# Tuning a minibinder against an S24 family peptidase

The target is an S24 family peptidase from Paraburkholderia, possibly a single domain of it. The site is a patch of strands and loops with aromatic side chains, exposed backbone and acidic residues.

Target sequence: MTERYLSFPMPNNDMRPRIKAGEAVIYDTQGGAEPGDDVVIELVDGGFIVRELIARTDDGFRLKSYAPSAVGALPTARVAAVYPVVARARPAFMKEIEANQGVQS

Starting minibinder, 92 residues: SISEEEYQRIRRELARALRPLVFRILRRNPDLSQEEVQEIYDAAQEAFQAFRAAEEKSEEELKRILREALEKLREILGEDKDLEEFEKEYLQ

This is the structural model for those sequences.
């Protein structure tokens, strides 16, 4: 099986206190995102963002941040992929796993 | 020069390639400090912004922007196999 679960360190505090900058965000590249999930959104321009998925709409996605608390819209045309976050982890835990097992993310 | 459509296709291709590179680097270098991690994200973000703001709409300009981003990554990381392979694929 190819890499299903990927991880990266959270780049900012937009989702604080749910996910803090530096914490590992673990997401499922084969999973379907549902309203209520935290999601990784891969943008067509190459960037990415982490938000809570509030709703899919006809033209895009309603997404929520927590710091500041805000709901915004993102058009479908800007989105390359949406994947559910399945876990967050302390950086020290991820470093230990990668040092001991060569974790592939 | 190239068409607007072709320019945007190349720009998107380079930008879409850069994100997975950054994630692989961060995954394979778990000992980076939080400050170094942020510097890597900042370098990538600067590249995405420069791609959008480029006045000269050419493949050469896009590659110049990418080369500058990779140089910043190299300054942080030193020798890195993922960077070398990426450079060979996209800048050679």
């Amino acid at each position: 099986m190819t890499e299903r679960y990927l991880s990266f360190p959270m780049p900012n505090n937009d989702m604080r206190p749910r996910i803090k900058a530096g914490e590992a965000v673990i997401y499922d590249t084969q999973g379907g995102a549902e309203p209520g999930d935290d999601v990784v959104i891969e943008l067509v321009d190459g960037g990415f963002i982490v938000r809570e998925l509030i709703a899919r709409t006809d033209d895009g996605f309603r997404l929520k941040s927590y710091a500041p608390s805000a709901v915004g819209a993102l058009p479908t045309a800007r989105v390359a992929a949406v994947y559910p976050v399945v876990a967050r982890a302390r950086p020290a835990f991820m470093k230990e796993i990668e040092a001991n097992q060569g974790v592939q993310s | 020069s190239i068409s607007e459509e072709e320019y945007q296709r190349i720009r998107r291709e380079l930008a879409r390639a850069l994100r997975p590179l950054v994630f692989r680097i961060l995954r394979r270098n778990p000992d980076l400090s939080q400050e170094e991690v942020q510097e890597i994200y900042d370098a990538a973000q600067e590249a995405f912004q420069a791609f959008r703001a480029a006045e000269e709409k050419s493949e050469e300009e896009l590659k110049r922007i990418l080369r500058e981003a990779l140089e910043k990554l190299r300054e942080i990381l030193g020798e890195d196999k993922d960077l070398e392979e990426f450079e060979k694929e996209y800048l050679q």

At the start, binder R19 in helix 1 formed a salt bridge with target E42 and hydrogen bonds to the backbone of L43, G46 and G47. Binder F23, L26, V37 and Y41 gathered around target F8, P9, P11 and F48. Both chains began with an F48.

All structures and binding effects here are a prediction model's presumably sensible guesses, not measurements.

## 1. F48T

F48T lowered predicted affinity. The binder's phenylalanine in helix 2 had lain against target G46 and G47, and the mutant could not be placed reliably. Glycines leave backbone exposed, which a small threonine probably covered poorly.

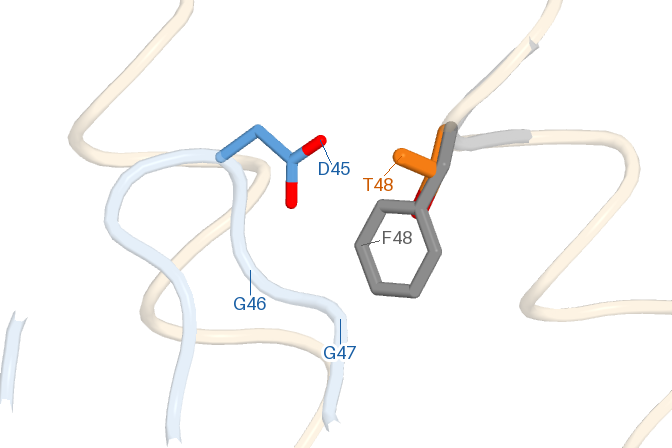
F48T laid onto the earlier pose near target D45, G46 and G47, with the old side chain gray, the new one orange and target residues blue. Here and below, any dashes link polar atoms that lie close in one sampled model; some don't hold up in repeat predictions, and the text doesn't count them.

## 2. R27M and Y41L

With R27M and Y41L, the modelled interface deteriorated sharply, leaving no dependable pose. Binder R27 had only grazed target E98, whereas Y41 had touched P9, P11 and F48 and hydrogen-bonded to the P9 backbone. Leucine lacks both ring and hydroxyl, making it the likelier, though unproven, culprit.

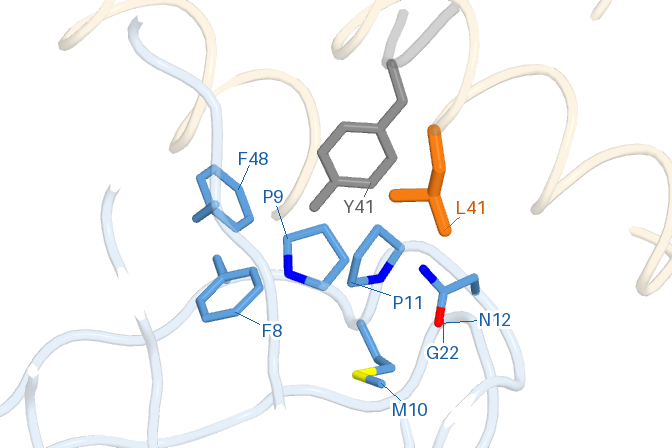
Y41L beside target P9, P11 and F48.

## 3. R11Y

Predicted affinity was lower for R11Y. Binder R11, in helix 1, had no consistent target contact, and the mutant's placement was uncertain, so contacts do not explain the loss.

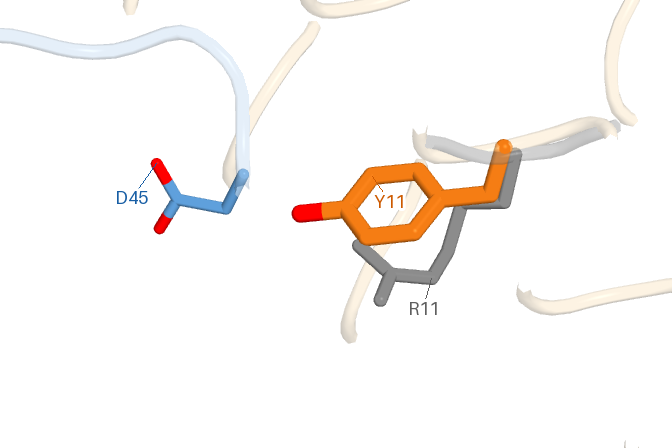
R11Y laid onto the earlier pose near target D45.

## 4. F48W

F48W was predicted to boost binding greatly, and became the current lead. Tryptophan kept the contacts with target G46 and G47, reached target F48 and hydrogen-bonded to the G46 backbone. Its broad ring and NH donor plausibly suited this exposed stretch. Elsewhere, binder R11 gained a salt bridge with target D45, and binder F23 met target Y27.

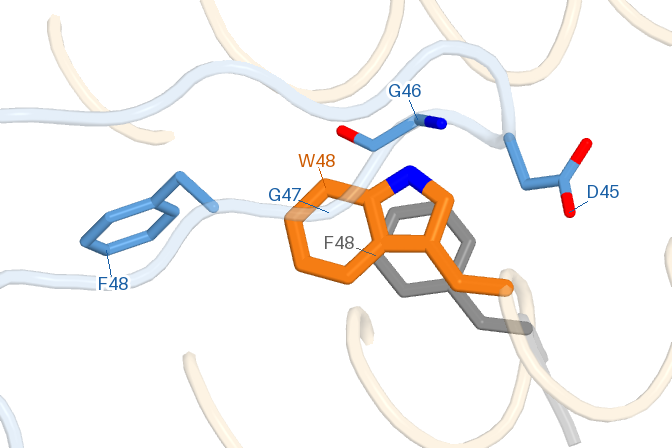
F48W with target G46, G47 and F48.

## 5. F23M

The modelled interface deteriorated with F23M. At this helix 1 position, methionine still touched target F8 and F48 but lost Y27. That loss may have outweighed the hydrogen bonds binder R19 gained to the target backbone.

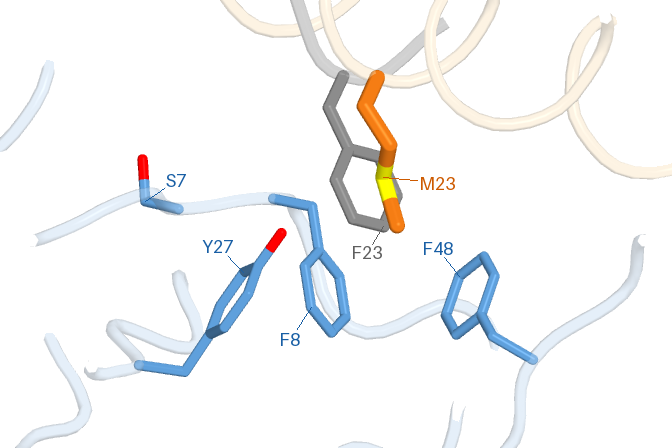
F23M among target F8, Y27 and F48.

## 6. R12F and P20R

Together, R12F and P20R raised predicted affinity, and both joined the current lead. In helix 1, position 12 traded a salt bridge with target D45 for nonpolar contact with V44. Arginine at 20 reached target L6, where proline had made no lasting contact. Removing proline may also have steadied the helix, but this mutant could not divide the credit.

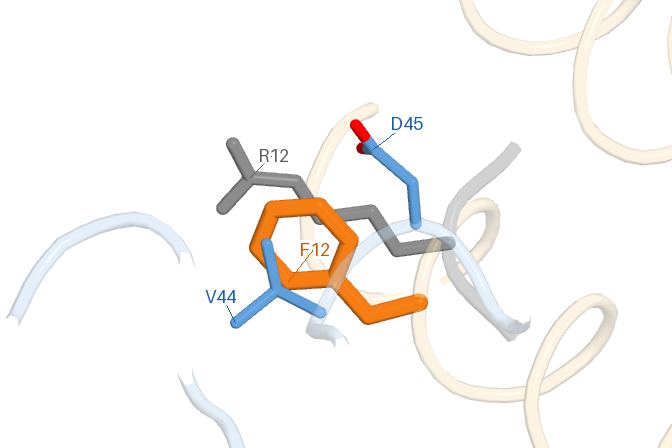
R12F next to target V44 and D45.

## 7. Y41R and W48Y

Y41R with W48Y was predicted to diminish binding severely, and no trustworthy pose emerged. Binder Y41 had bridged target P9, P11 and F48, while W48 had covered G46 and G47. A charge beside the prolines, a smaller ring over the glycines, or both could have been responsible.

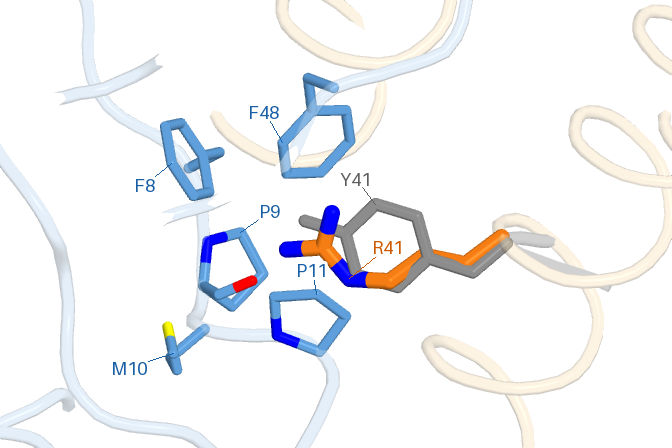
Y41R laid onto the earlier pose near target P9, P11 and F48.

## 8. F23E and R27K

Predicted affinity was far lower with F23E and R27K. Lysine preserved the contact with target E98, but glutamate exchanged packing against target F8, Y27 and F48 for a hydrogen bond to Y27. The binder shifted, making new contacts while its R19 lost the bond to target G46. A charge in the aromatic cluster seemed the more probable cause.

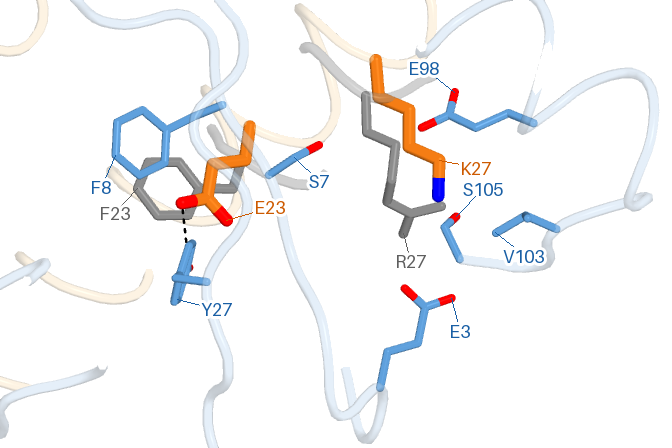
F23E and R27K with target F8, Y27 and E98.

## 9. R20Q

R20Q lowered predicted affinity. The shorter, neutral glutamine lost arginine's contact with target L6. Since neither residue is a proline, arginine apparently contributed something of its own, perhaps reach or charge.

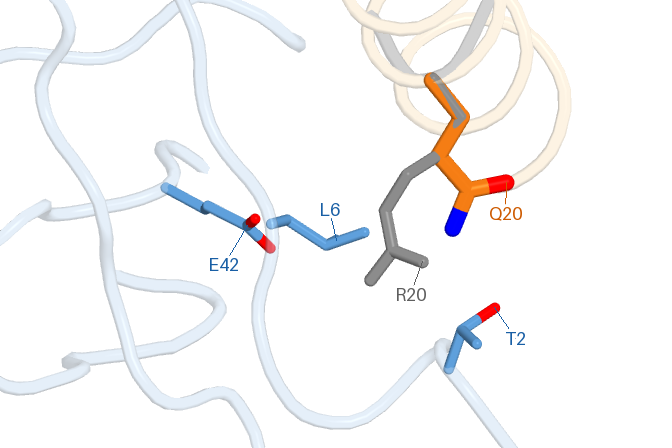
R20Q near target L6 and E42.

## 10. L26F

The modelled interface improved with L26F, which entered the current lead. Both helix 1 side chains touched target P9, though aromatic rings often stack well against proline. Binder F12, R19 and V22 gained contacts with target D45, L43 and F48, respectively. Meanwhile, binder F23 left target Y27, P30 left K95, and Y41 lost its bond to P9. The benefit may have come from this wider resettling.

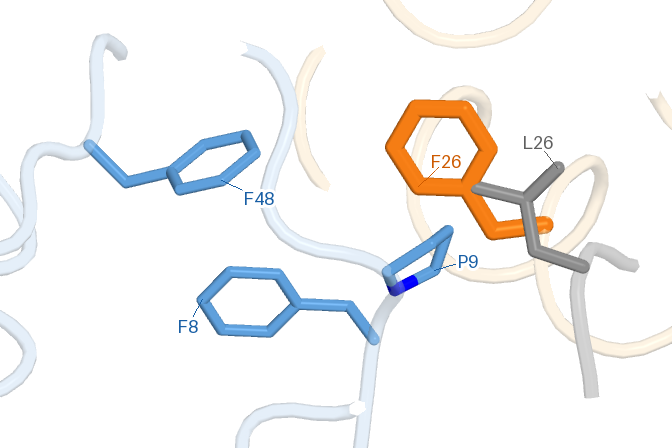
L26F beside target F8, P9 and F48.

## 11. F26L and L77I

F26L plus L77I left predicted affinity about the same, and neither was kept. Binder position 26 still touched target P9, while 77, in helix 3, had no regular contact either way. Gains at target Y27, K95 and E98 accompanied losses at P11, A21 and F48. Either isoleucine compensated or phenylalanine's advantage was less firm than it had looked.

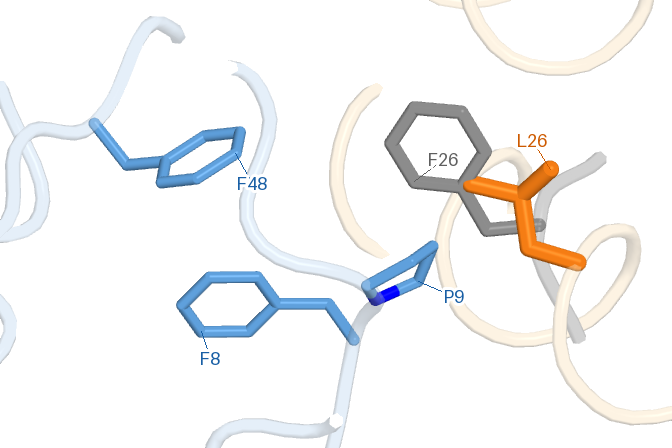
F26L beside target F8, P9 and F48.

## 12. W48R

W48R was predicted to diminish binding drastically. Tryptophan had spanned target G46, G47 and F48, and with arginine the binder found no convincing pose. Arginine can donate hydrogen bonds too, so the broad, uncharged ring was probably what mattered.

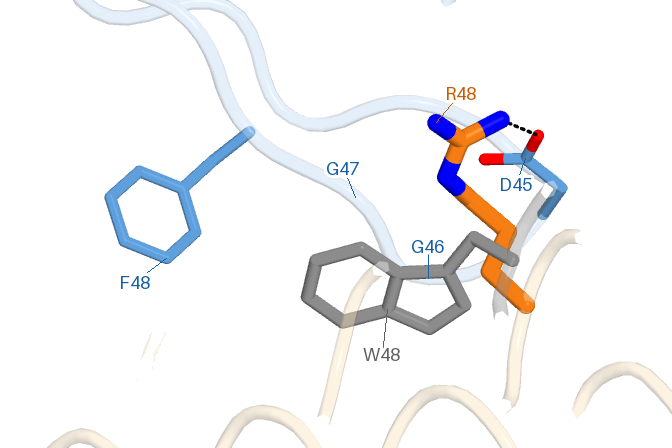
W48R near target D45, G46, G47 and F48.

## 13. Q38N

Predicted affinity fell with Q38N. Binder Q38, in helix 2, had just brushed target P11, and the shorter asparagine did not. Binder Y41 regained target P9, but V22, Q34 and V37 lost target F48, A21 and P11, respectively, which may have cost more than the faint contact itself.

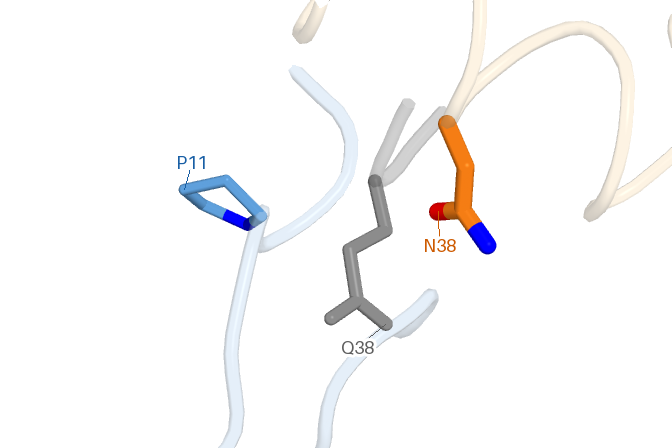
Q38N near target P11.

## 14. F23M

F23M, now made in the current lead with F26, left the modelled interface essentially unchanged and was not adopted. Both side chains touched target F8 and F48. Unlike in mutant 5, phenylalanine had no Y27 contact to lose, which could explain the difference.

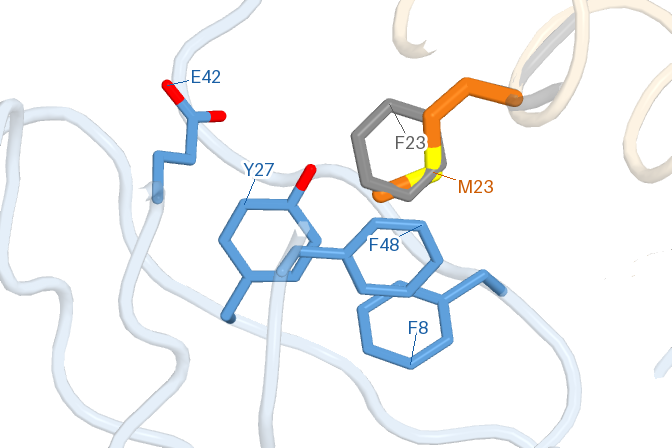
F23M with target F8, Y27 and F48.

## 15. A44K and W48R

Combining A44K with W48R made predicted affinity much lower, with no reliable pose. Binder A44, in helix 2, had no stable target contact, while W48 had covered target G46, G47 and F48. W48R alone had been similarly damaging, so lysine offered no apparent rescue.

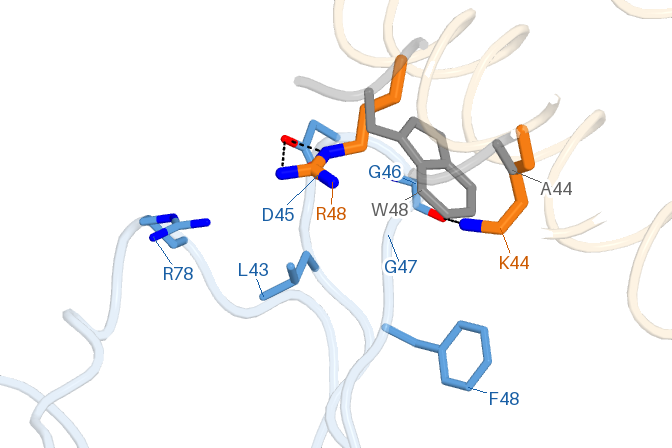
W48R and A44K near target D45, G46, G47 and F48.

## 16. A15K

The modelled interface deteriorated badly with A15K. Binder A15, in helix 1, had lightly touched target D45 and G46, and the mutant's position was unresolved. Although lysine might have paired with D45, there was probably too little room for it.

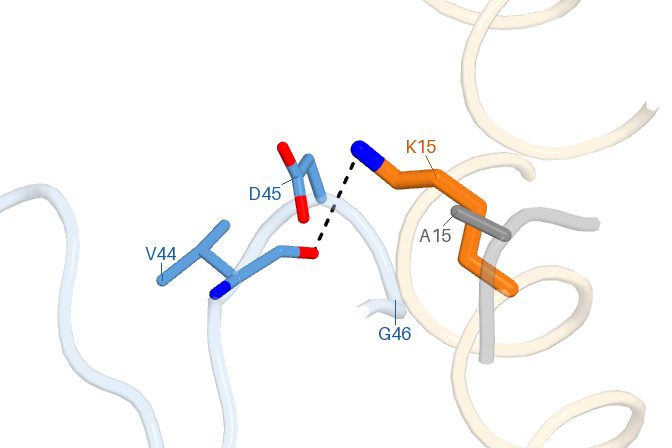
A15K near target V44, D45 and G46.

## 17. Q34M and Y41W

Q34M with Y41W was predicted to diminish binding strongly. In helix 2, methionine added target G22 to glutamine's contact with A21. Tryptophan kept target P11 and F48, added F8, and moved the backbone hydrogen bond from F48 to P9. Binder V22 lost target F48, perhaps through crowding, but the contacts did not readily explain so large a drop.

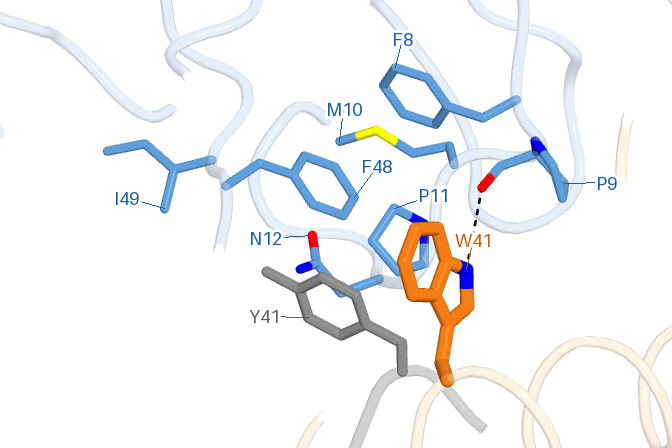
Y41W among target F8, P9, P11 and F48.

## What this target wants

The best design was mutant 10, carrying R12F, P20R, L26F and F48W. Its predicted affinity was far higher than the starting design's, and its interface was modelled with confidence.

Final sequence: SISEEEYQRIRFELARALRRLVFRIFRRNPDLSQEEVQEIYDAAQEAWQAFRAAEEKSEEELKRILREALEKLREILGEDKDLEEFEKEYLQ

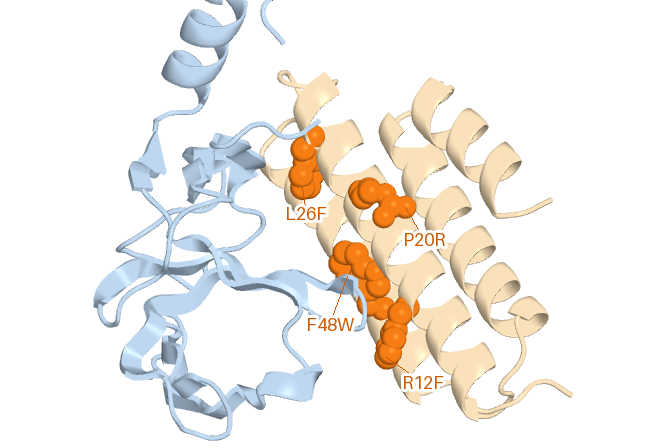
The final complex, with the target pale blue, the binder pale orange and side chains that differ from the start as orange spheres.

The predictions favored a broad aromatic at binder position 48, ideally tryptophan, over target G46, G47 and F48. They also favored hydrophobic side chains at binder 23 and 26, against target F8, F48 and P9, with phenylalanine's edge depending on context. Tyrosine looked preferable at binder 41, beside target P11 and F48, though it was only ever replaced alongside another change.

Binder R19, never varied, supplied a salt bridge to target E42 and backbone hydrogen bonds. Binder D31 and R52, also untested, paired with target K95 and D45, although R52 sat near the like-charged target R78. At the edges, the predictions favored binder F12 together with R20, and keeping R11 and Q38.

They argued against threonine or arginine at binder 48, a long side chain in place of A15, and probably charge at 23 or 41. Overall, they favored rings against the target's glycines, prolines and aromatics, with polar groups placed to meet its backbone and acidic residues.